# Designing a nanobody against small ribosomal subunit protein eS17

Target, eS17: MGKVRINVVKRTARKLLQMYPDLFTRDFEHNKKVVSQLIEVNSKKLRNQIAGYITHLKKVEERRQKVELREEYL

Starting nanobody, numbered sequentially along the chain: EVQLLESGGGLVQPGGSLRLSCAASGFSSKRGILSWVRQAPGKGPEWVSGIMGNGDYKYYADSVKGRFTISRDNSKNTLYLQMNSLRAEDTAVYYCARLNPFIIGEPPPNEYRGQGTLVTVSS

The two are predicted to dock like this:
């Protein structure tokens, strides 16, 4: 149950980010609103998990960019 | 059937203003996202601004924040983009777009776009 739902969450989040990279931000509440308008889903938990993973991916991308900038100074 | 028709484009000097309109029809769900997308010559599409289908939430690309305002009139089913402090880099064909909701595990539906309206910002 949890492992299958987690894989669906990750795949859906990545697909949404690939399709609509400009619609999502680092703000969970914003991403939750966007997901709620784009996905037909019966579960608030599933929607929130998708939005949370999108938020995580956006934060990871910013952290990666900061690491790249530090490497340029060396 | 979803139909989107943009209007209000034209030639304007830098620092000027324009208001774009999008007449929309053919969709029954209040869910989804209405947006403006632009495409400059020789470039790929760039998302500009979006509004939730019910109008409660508006958001903007960083490049236009503070200069552009999105709005809609639900009684007329019309989407607007007020563009102030225009710059040469805002020159593009502007499209109104609708993103419909989809079911997890199914292919997403096609994004709907109109034919576009040209905005030229030039001295």
């Amino acid at each position: 149950m949890g492992k299958v739902r987690i894989n669906v969450v990750k795949r859906t989040a990545r697909k949404l980010l690939q399709m609509y990279p400009d619609l999502f931000t680092r703000d969970f509440e914003h991403n939750k609103k966007v997901v709620s308008q784009l996905i037909e889903v019966n579960s608030k938990k599933l929607r929130n998990q998708i939005a949370g993973y999108i938020t995580h991916l956006k934060k990871v991308e910013e952290r990666r960019q900061k690491v790249e900038l530090r490497e340029e100074y060396l | 059937e979803v139909q989107l028709l943009e209007s209000g484009g034209g030639l304007v000097q830098p620092g000027g203003s324009l208001r774009l309109s999008c007449a929309a029809s053919g969709f029954s769900s209040k869910r989804g996202i209405l947006s403006w997308v632009r495409q400059a010559p020789g470039k790929g599409p760039e998302w500009v601004s979006g509004i939730m289908g019910n109008g409660d939430y508006k958001y903007y690309a960083d490049s236009v924040k503070g200069r552009f305002t999105i709005s809609r009139d639900n009684s007329k089913n019309t989407l607007y983009l007020q563009m102030n402090s225009l710059r040469a880099e805002d020159t593009a064909v502007y499209y109104c777009a609708r993103l419909n909701p989809f079911i997890i595990g199914e292919p997403p539906p096609n994004e709907y776009r109109g034919q576009g309206t040209l905005v030229t910002v030039s001295s």

Every structure and binding effect described here is computed, not measured.

## Step 1

Q: Would the R31G+I104Y variant bind the target less well than the starting design?

A: Yes, it is predicted to bind less well. In the starting binder, R31 of CDR1 hydrogen-bonds to the target backbone at S36 and I39, while I104 of CDR3 rests against target T12, I39, V41 and L46. Glycine removes the arginine side chain, and tyrosine brings bulk and a hydroxyl to a mostly nonpolar patch. The variant has no reliable modelled placement, and either change could be responsible. The starting design remains the parent, the best design so far.

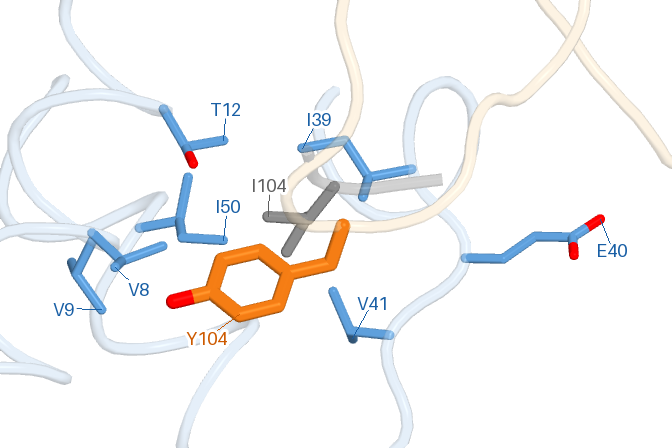
I104Y with the old side chain in gray, the new one in orange, and target residues including T12, I39 and V41 in blue. These views use one predicted model apiece and draw its polar contacts as dashes; the description keeps to bonds found in a majority of the models.

## Step 2

Q: What is the expected binding outcome of F102V?

A: Probably diminished binding, so the parent stays. Binder F102 in CDR3 lays its ring against target L16 and I39, and its backbone hydrogen-bonds to that of target L38 and E40. The shorter valine may leave this hydrophobic surface uncovered, though the modelled complex is too uncertain to show it.

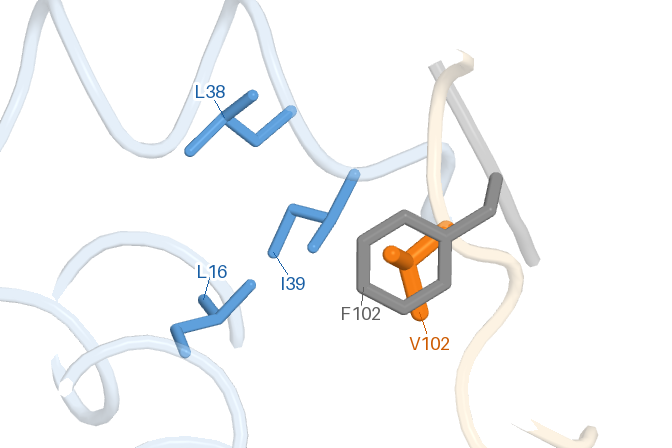
F102V beside target L16, L38 and I39.

## Step 3

Q: L99F+P101T+F102L: keep or toss, binding-wise?

A: Toss; predicted binding worsens. These CDR3 residues all meet target L38 in the parent. Binder L99 also touches target Y20, P101 touches target E40, and F102 covers target L16 and I39. Reshaping them together may spoil the local fit, but no dependable arrangement emerges to show how.

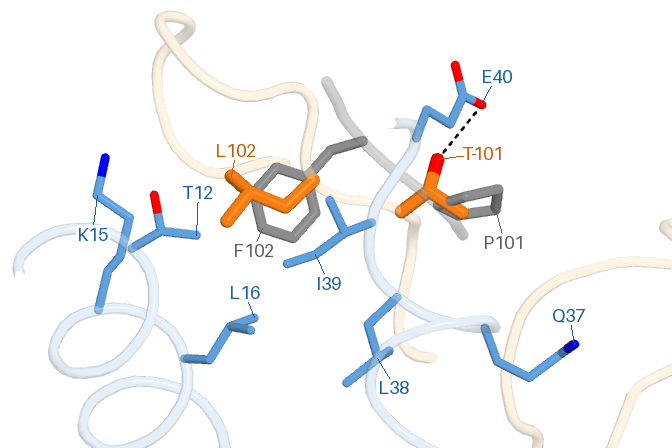
P101T+F102L near target L16, L38, I39 and E40.

## Step 4

Q: Does M52L sacrifice binding strength?

A: No, predicted strength improves, and this variant becomes the parent. Binder M52 in CDR2 lies against K33, V34 and Q37 of a target helix, and leucine retains the contacts with K33 and Q37. Elsewhere, the backbone of binder P109 gains a hydrogen bond to target Y20, while binder Y59 leaves target L23. Leucine is similarly hydrophobic but less flexible than methionine, so it may settle on the helix at a lower cost.

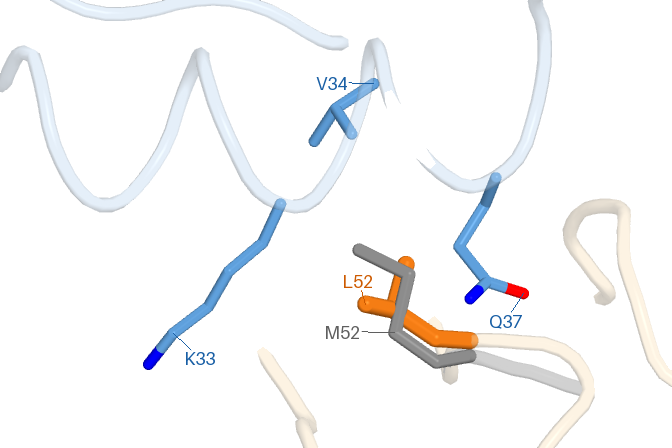
M52L beside target K33, V34 and Q37.

## Step 5

Q: With L52 in place, would the F102V variant bind less well than the parent?

A: Yes, far less well in the prediction, so it is dropped. The ring of binder F102 covers target L16, L38 and I39 in this parent. As in step 2, valine alone leaves the binder without a convincing position on the target, which suggests that the ring helps anchor this version of CDR3.

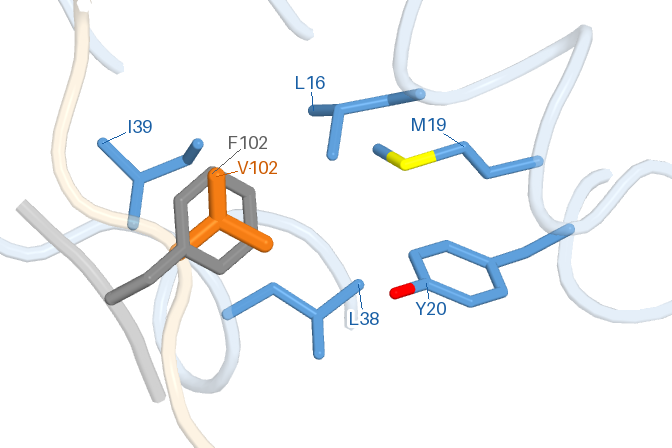
F102V with target L16, M19, Y20, L38 and I39.

## Step 6

Q: What is the expected binding outcome of F102V+I103P?

A: Probably improved binding, and both mutations join the parent. Binder V102 gives up the ring's packing but keeps the backbone hydrogen bonds to target L38 and E40. Binder residue 103 only grazes target E40 before and after. Binder I104 gains a backbone pairing with target E40 and L52 reaches target V34, while R31 loses its bond to target I39.

Only I103P separates this variant from that of step 5, so proline is what makes valine workable here. Its ring restricts the backbone and plausibly holds CDR3 in a shape that pairs with the target's loop.

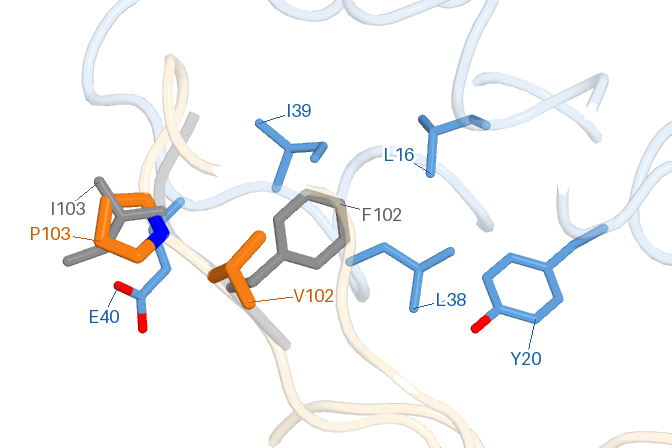
F102V+I103P near target L16, L38, I39 and E40.

## Step 7

Q: P101A+I104F+P109F: keep or toss, binding-wise?

A: Toss; computed binding worsens greatly. Binder F104 extends the isoleucine's contacts to target V9, L46 and I50, and framework W47 gains target Y20. However, binder A101 loses target E40, L52 loses target V34, and F109 forfeits the bond to target Y20 without finding a lasting partner. Removing two prolines may loosen CDR3 more than the added packing can repay.

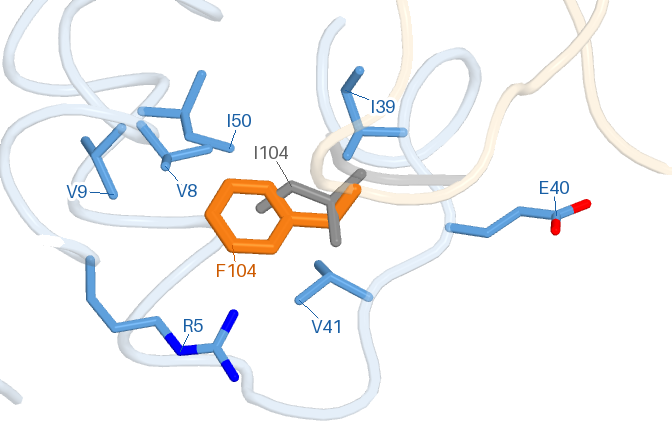
I104F among target V8, V9, I39, V41 and I50.

## Step 8

Q: Does P103A+P109L+N110S sacrifice binding strength?

A: Yes, a great deal of predicted strength is lost, and the parent stands. Binder L109 trades the bond to target Y20 for contact with target M19. Binder A103 stays at the margin, and S110 loses the asparagine's faint contact with target M19 and Y20. Binder R31 gains target I39 and E40, and I104 gains target L46, so contacts alone explain the drop poorly. A more flexible CDR3 is one possible cause.

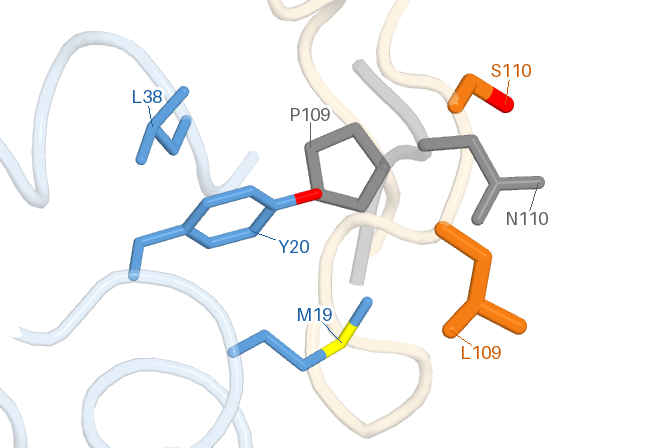
P109L+N110S near target M19, Y20 and L38.

## Step 9

Q: Would the P109F variant bind the target less well than the parent?

A: Yes, weaker binding is predicted, so proline stays. Binder F109 spreads across target K15, L16, M19, Y20 and I39, and binder I104 gains target I50. Yet the backbone bond to target Y20 disappears, and neighbouring binder P108 loses target K15 and M19. The aromatic ring seems to win its contacts by disturbing the way the loop already sits on this helix.

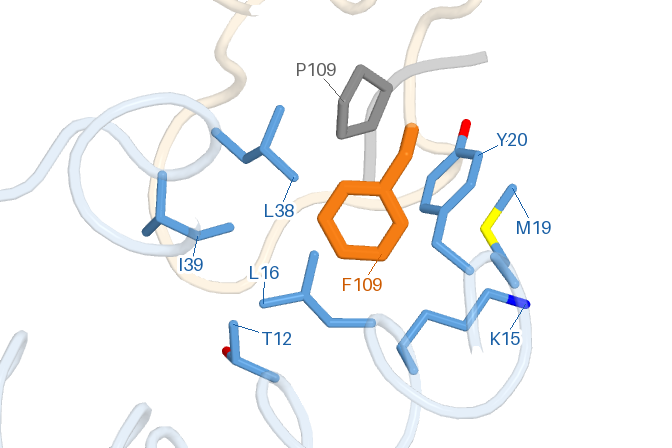
P109F with target K15, L16, M19, Y20 and I39.

## Step 10

Q: What is the expected binding outcome of G32S+P101A+V102T?

A: Probably much diminished binding, and nothing is carried forward. In the parent, binder G32 in CDR1 bonds through its backbone to target Q37, while P101 and V102 engage target L38 and E40. Serine could crowd the close approach that glycine allows, alanine frees the backbone, and threonine adds polarity near hydrophobic residues. The variant cannot be placed reliably, so these remain possibilities.

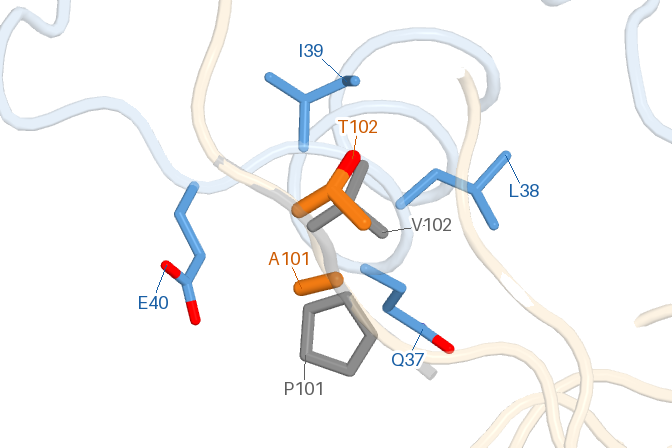
P101A+V102T beside target Q37, L38, I39 and E40.

## Step 11

Q: P101G+P103N+N110Q: keep or toss, binding-wise?

A: Toss; modelled binding is far worse. Where binder P101 sits against target L38 and E40, glycine merely brushes Q37 and L38. Binder positions 103 and 110 remain peripheral. In CDR2, L52 loses target V34 and G53 loses its backbone bond to target Q37, although binder R31 and P109 gain target Q37 and L16, respectively. Swapping prolines for flexible residues may again undo the loop's shape.

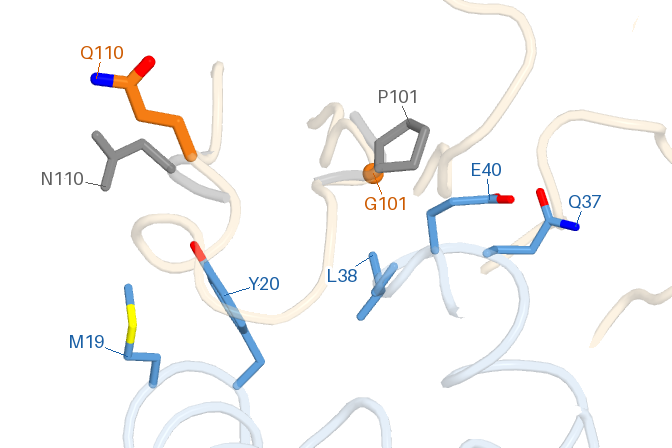
P101G+N110Q with target M19, Y20, Q37, L38 and E40.

## Step 12

Q: Does R31K+Y59M+I104F sacrifice binding strength?

A: No, computed strength improves, and all three mutations pass into the parent. Binder K31 settles against target Q37, which arginine only skims. In CDR2, M59 keeps target H30 but gives up L23, and L52 loses target V34. Binder F104 retains target V8, I39 and V41 and the backbone pairing with E40, and adds V9, L46 and I50. Fuller coverage of this hydrophobic patch is a plausible explanation, although no variant separates it from the other two changes.

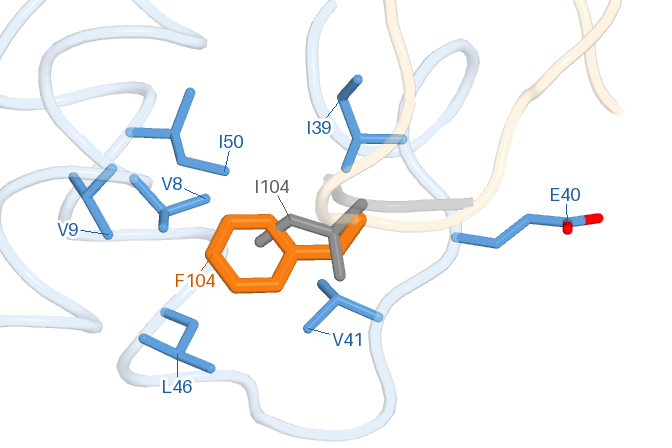
I104F among target V8, V9, I39, V41, L46 and I50.

## Step 13

Q: Would the I33M+P101S+N110D variant bind less well than the parent?

A: Yes, it is expected to bind far less well and is set aside. In the parent, binder I33 and P101 both lean on target L38, while N110 hardly reaches target M19 and Y20. Flexible methionine and polar serine may fit less snugly around that leucine, and aspartate adds a charge. No trustworthy model of the complex is available to distinguish these effects.

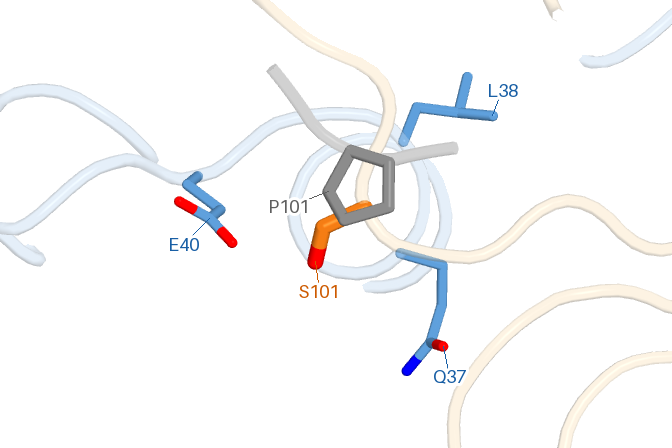
P101S beside target Q37, L38 and E40.

## Step 14

Q: What is the expected binding outcome of N54S?

A: Probably unchanged binding, and the parent keeps N54. Both asparagine and serine at this CDR2 position make only glancing contact with target Q37. Exchanging small polar side chains at the rim appears to offer little to gain or lose.

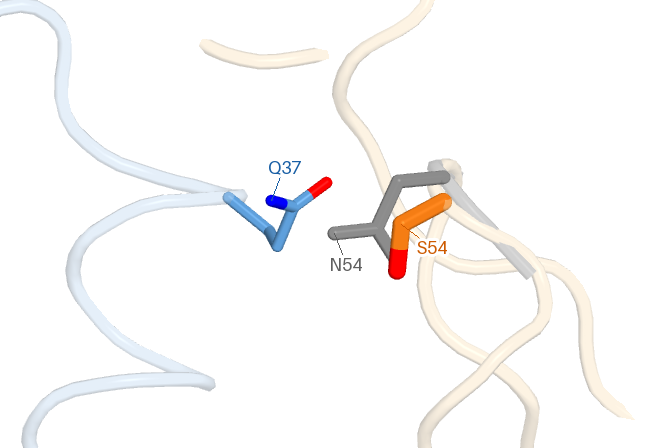
N54S near target Q37.

## Step 15

Q: L99W: keep or toss, binding-wise?

A: Toss; predicted binding falls sharply. Binder L99 spans target Y20 and L38, whereas tryptophan holds only Y20. The backbone of binder E111 also loses its hydrogen bond to target Y20, though binder I33 gains target Q37. The broad indole ring is probably a poor shape for a space that leucine fits.

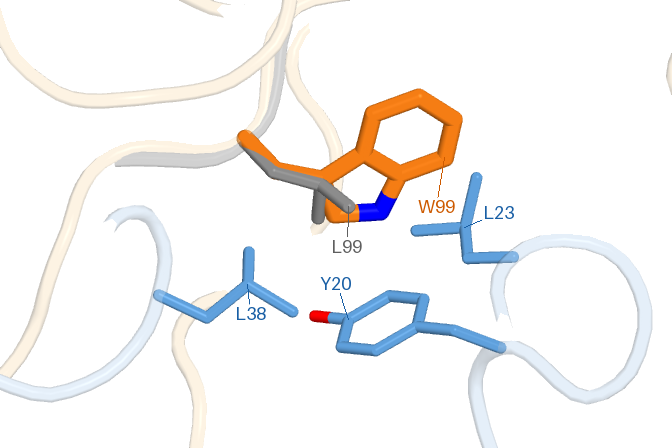
L99W with target Y20, L23 and L38.

## Step 16

Q: Does P109A sacrifice binding strength?

A: Yes, the predicted loss is large, so P109 stays. The backbone bonds from binder residues 109 and 111 to target Y20 both vanish. In CDR1, K31 loses target Q37 while I33 gains target V34 and Q37. Alanine has the same backbone carbonyl as proline, so the likely difference is how the loop presents it. Phenylalanine and leucine at 109 also lose that position's bond, which supports a shaping role for proline.

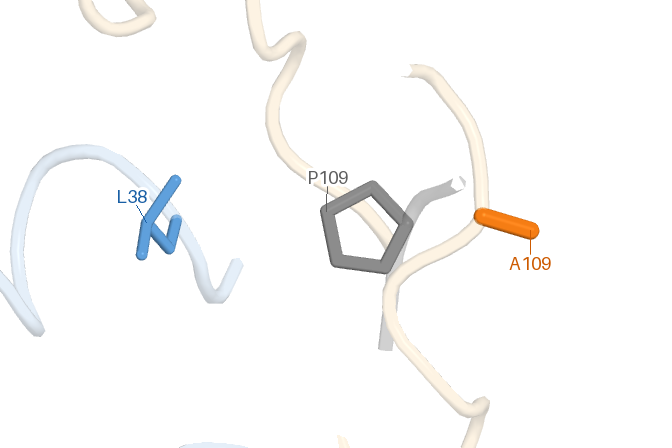
P109A with target L38.

## Step 17

Q: Would the G32K+I33M+F104M variant bind less well than the parent?

A: Yes, far weaker binding is predicted, and the parent is retained. Binder G32 and I33 normally hold target Q37 and L38, and F104 covers the patch around target V41. Lysine may obstruct the backbone approach to target Q37, and the methionines replace firmer hydrophobic shapes. With the variant's position unresolved, the blame cannot be assigned.

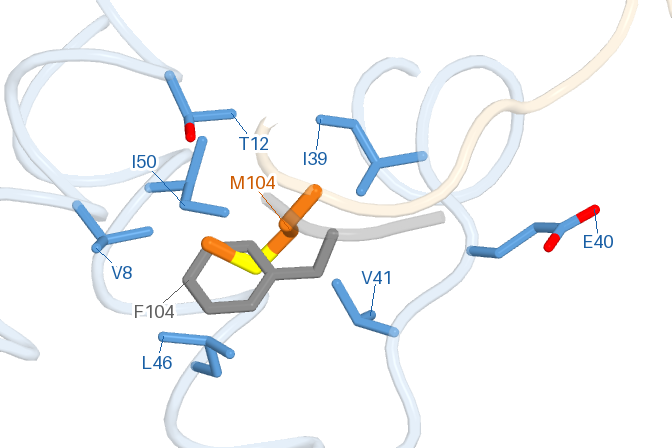
F104M among target V8, I39, V41, L46 and I50.

## Step 18

Q: What is the expected binding outcome of Y57D?

A: Probably little change, so the parent keeps tyrosine. Binder Y57 in CDR2 hydrogen-bonds to target H30 and lies against H30 and K33. Aspartate gives up the histidine but forms a salt bridge with target K33, and binder M59 picks up target L23. The gains and losses appear to cancel.

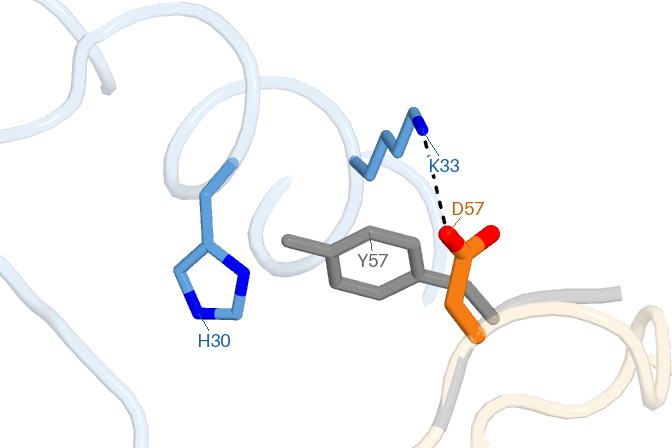
Y57D beside target H30 and K33.

## Step 19

Q: N54S+V102Y+F104Y: keep or toss, binding-wise?

A: Toss; computed binding worsens. Binder Y102 restores aromatic contact with target L16 and I39, while Y104 loses target V9, and both keep their backbone bonds. Binder I33 gains target L23 and Q37, but binder K31, P108 and E111 lose their links to target Q37, L16 and Y20, respectively. N54S is neutral alone and still only grazes target Q37, so suspicion falls on the tyrosines, whose bulk or hydroxyls may sit poorly on these nonpolar surfaces.

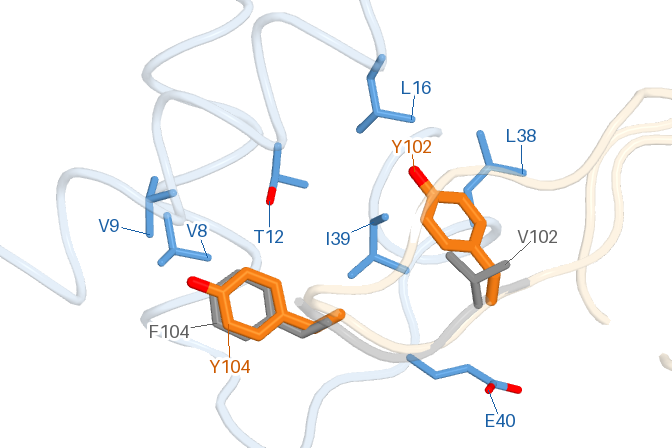
V102Y+F104Y with target V8, V9, L16, L38, I39 and E40.

## The final design

The best design is the variant from step 12, carrying R31K+M52L+Y59M+F102V+I103P+I104F. It is predicted to bind far better than the start, and its interface is modelled with confidence.

Final nanobody: EVQLLESGGGLVQPGGSLRLSCAASGFSSKKGILSWVRQAPGKGPEWVSGILGNGDYKMYADSVKGRFTISRDNSKNTLYLQMNSLRAEDTAVYYCARLNPVPFGEPPPNEYRGQGTLVTVSS

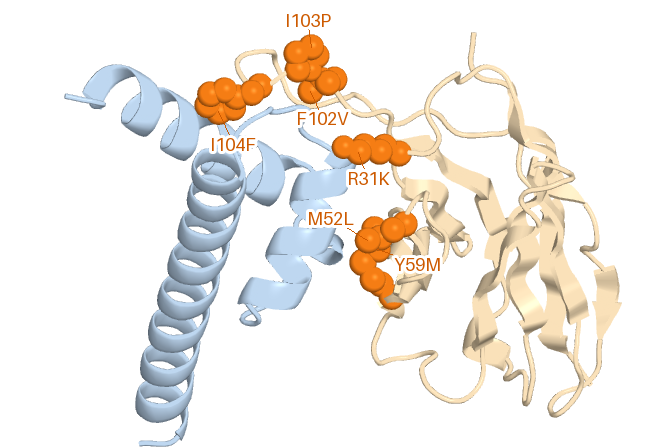
The whole final complex, with the target in pale blue, the binder in pale orange and the side chains that differ from the start as orange spheres.

## What this target wants from a binder

The predictions favor a binder that pairs its backbone with the target stretch from Q37 to E40, using G32, V102 and F104. Around those bonds they favor well-fitted hydrophobic side chains. Binder I33, L99 and P101 gather on target L38, and L52 lies against target K33 and Q37. Binder F104, adopted alongside other mutations, covers target V8, V9, I39, V41, L46 and I50.

They also favor prolines in CDR3, probably for the shape these impose. Binder P103 makes valine workable at 102 while scarcely touching the target, and P109 supports the backbone bonds to target Y20. Every variant lacking binder P101 fares worse, although each carries other changes too. CDR2 allows some freedom, accepting asparagine or serine at 54 and tyrosine or aspartate at 57.

The predictions argue against tryptophan at binder position 99 and against replacing P109, even with a residue that touches more of the target. With less certainty, because the evidence comes from combined mutations, they also discourage a side chain at binder position 32, methionine at 33 and tyrosine at 104.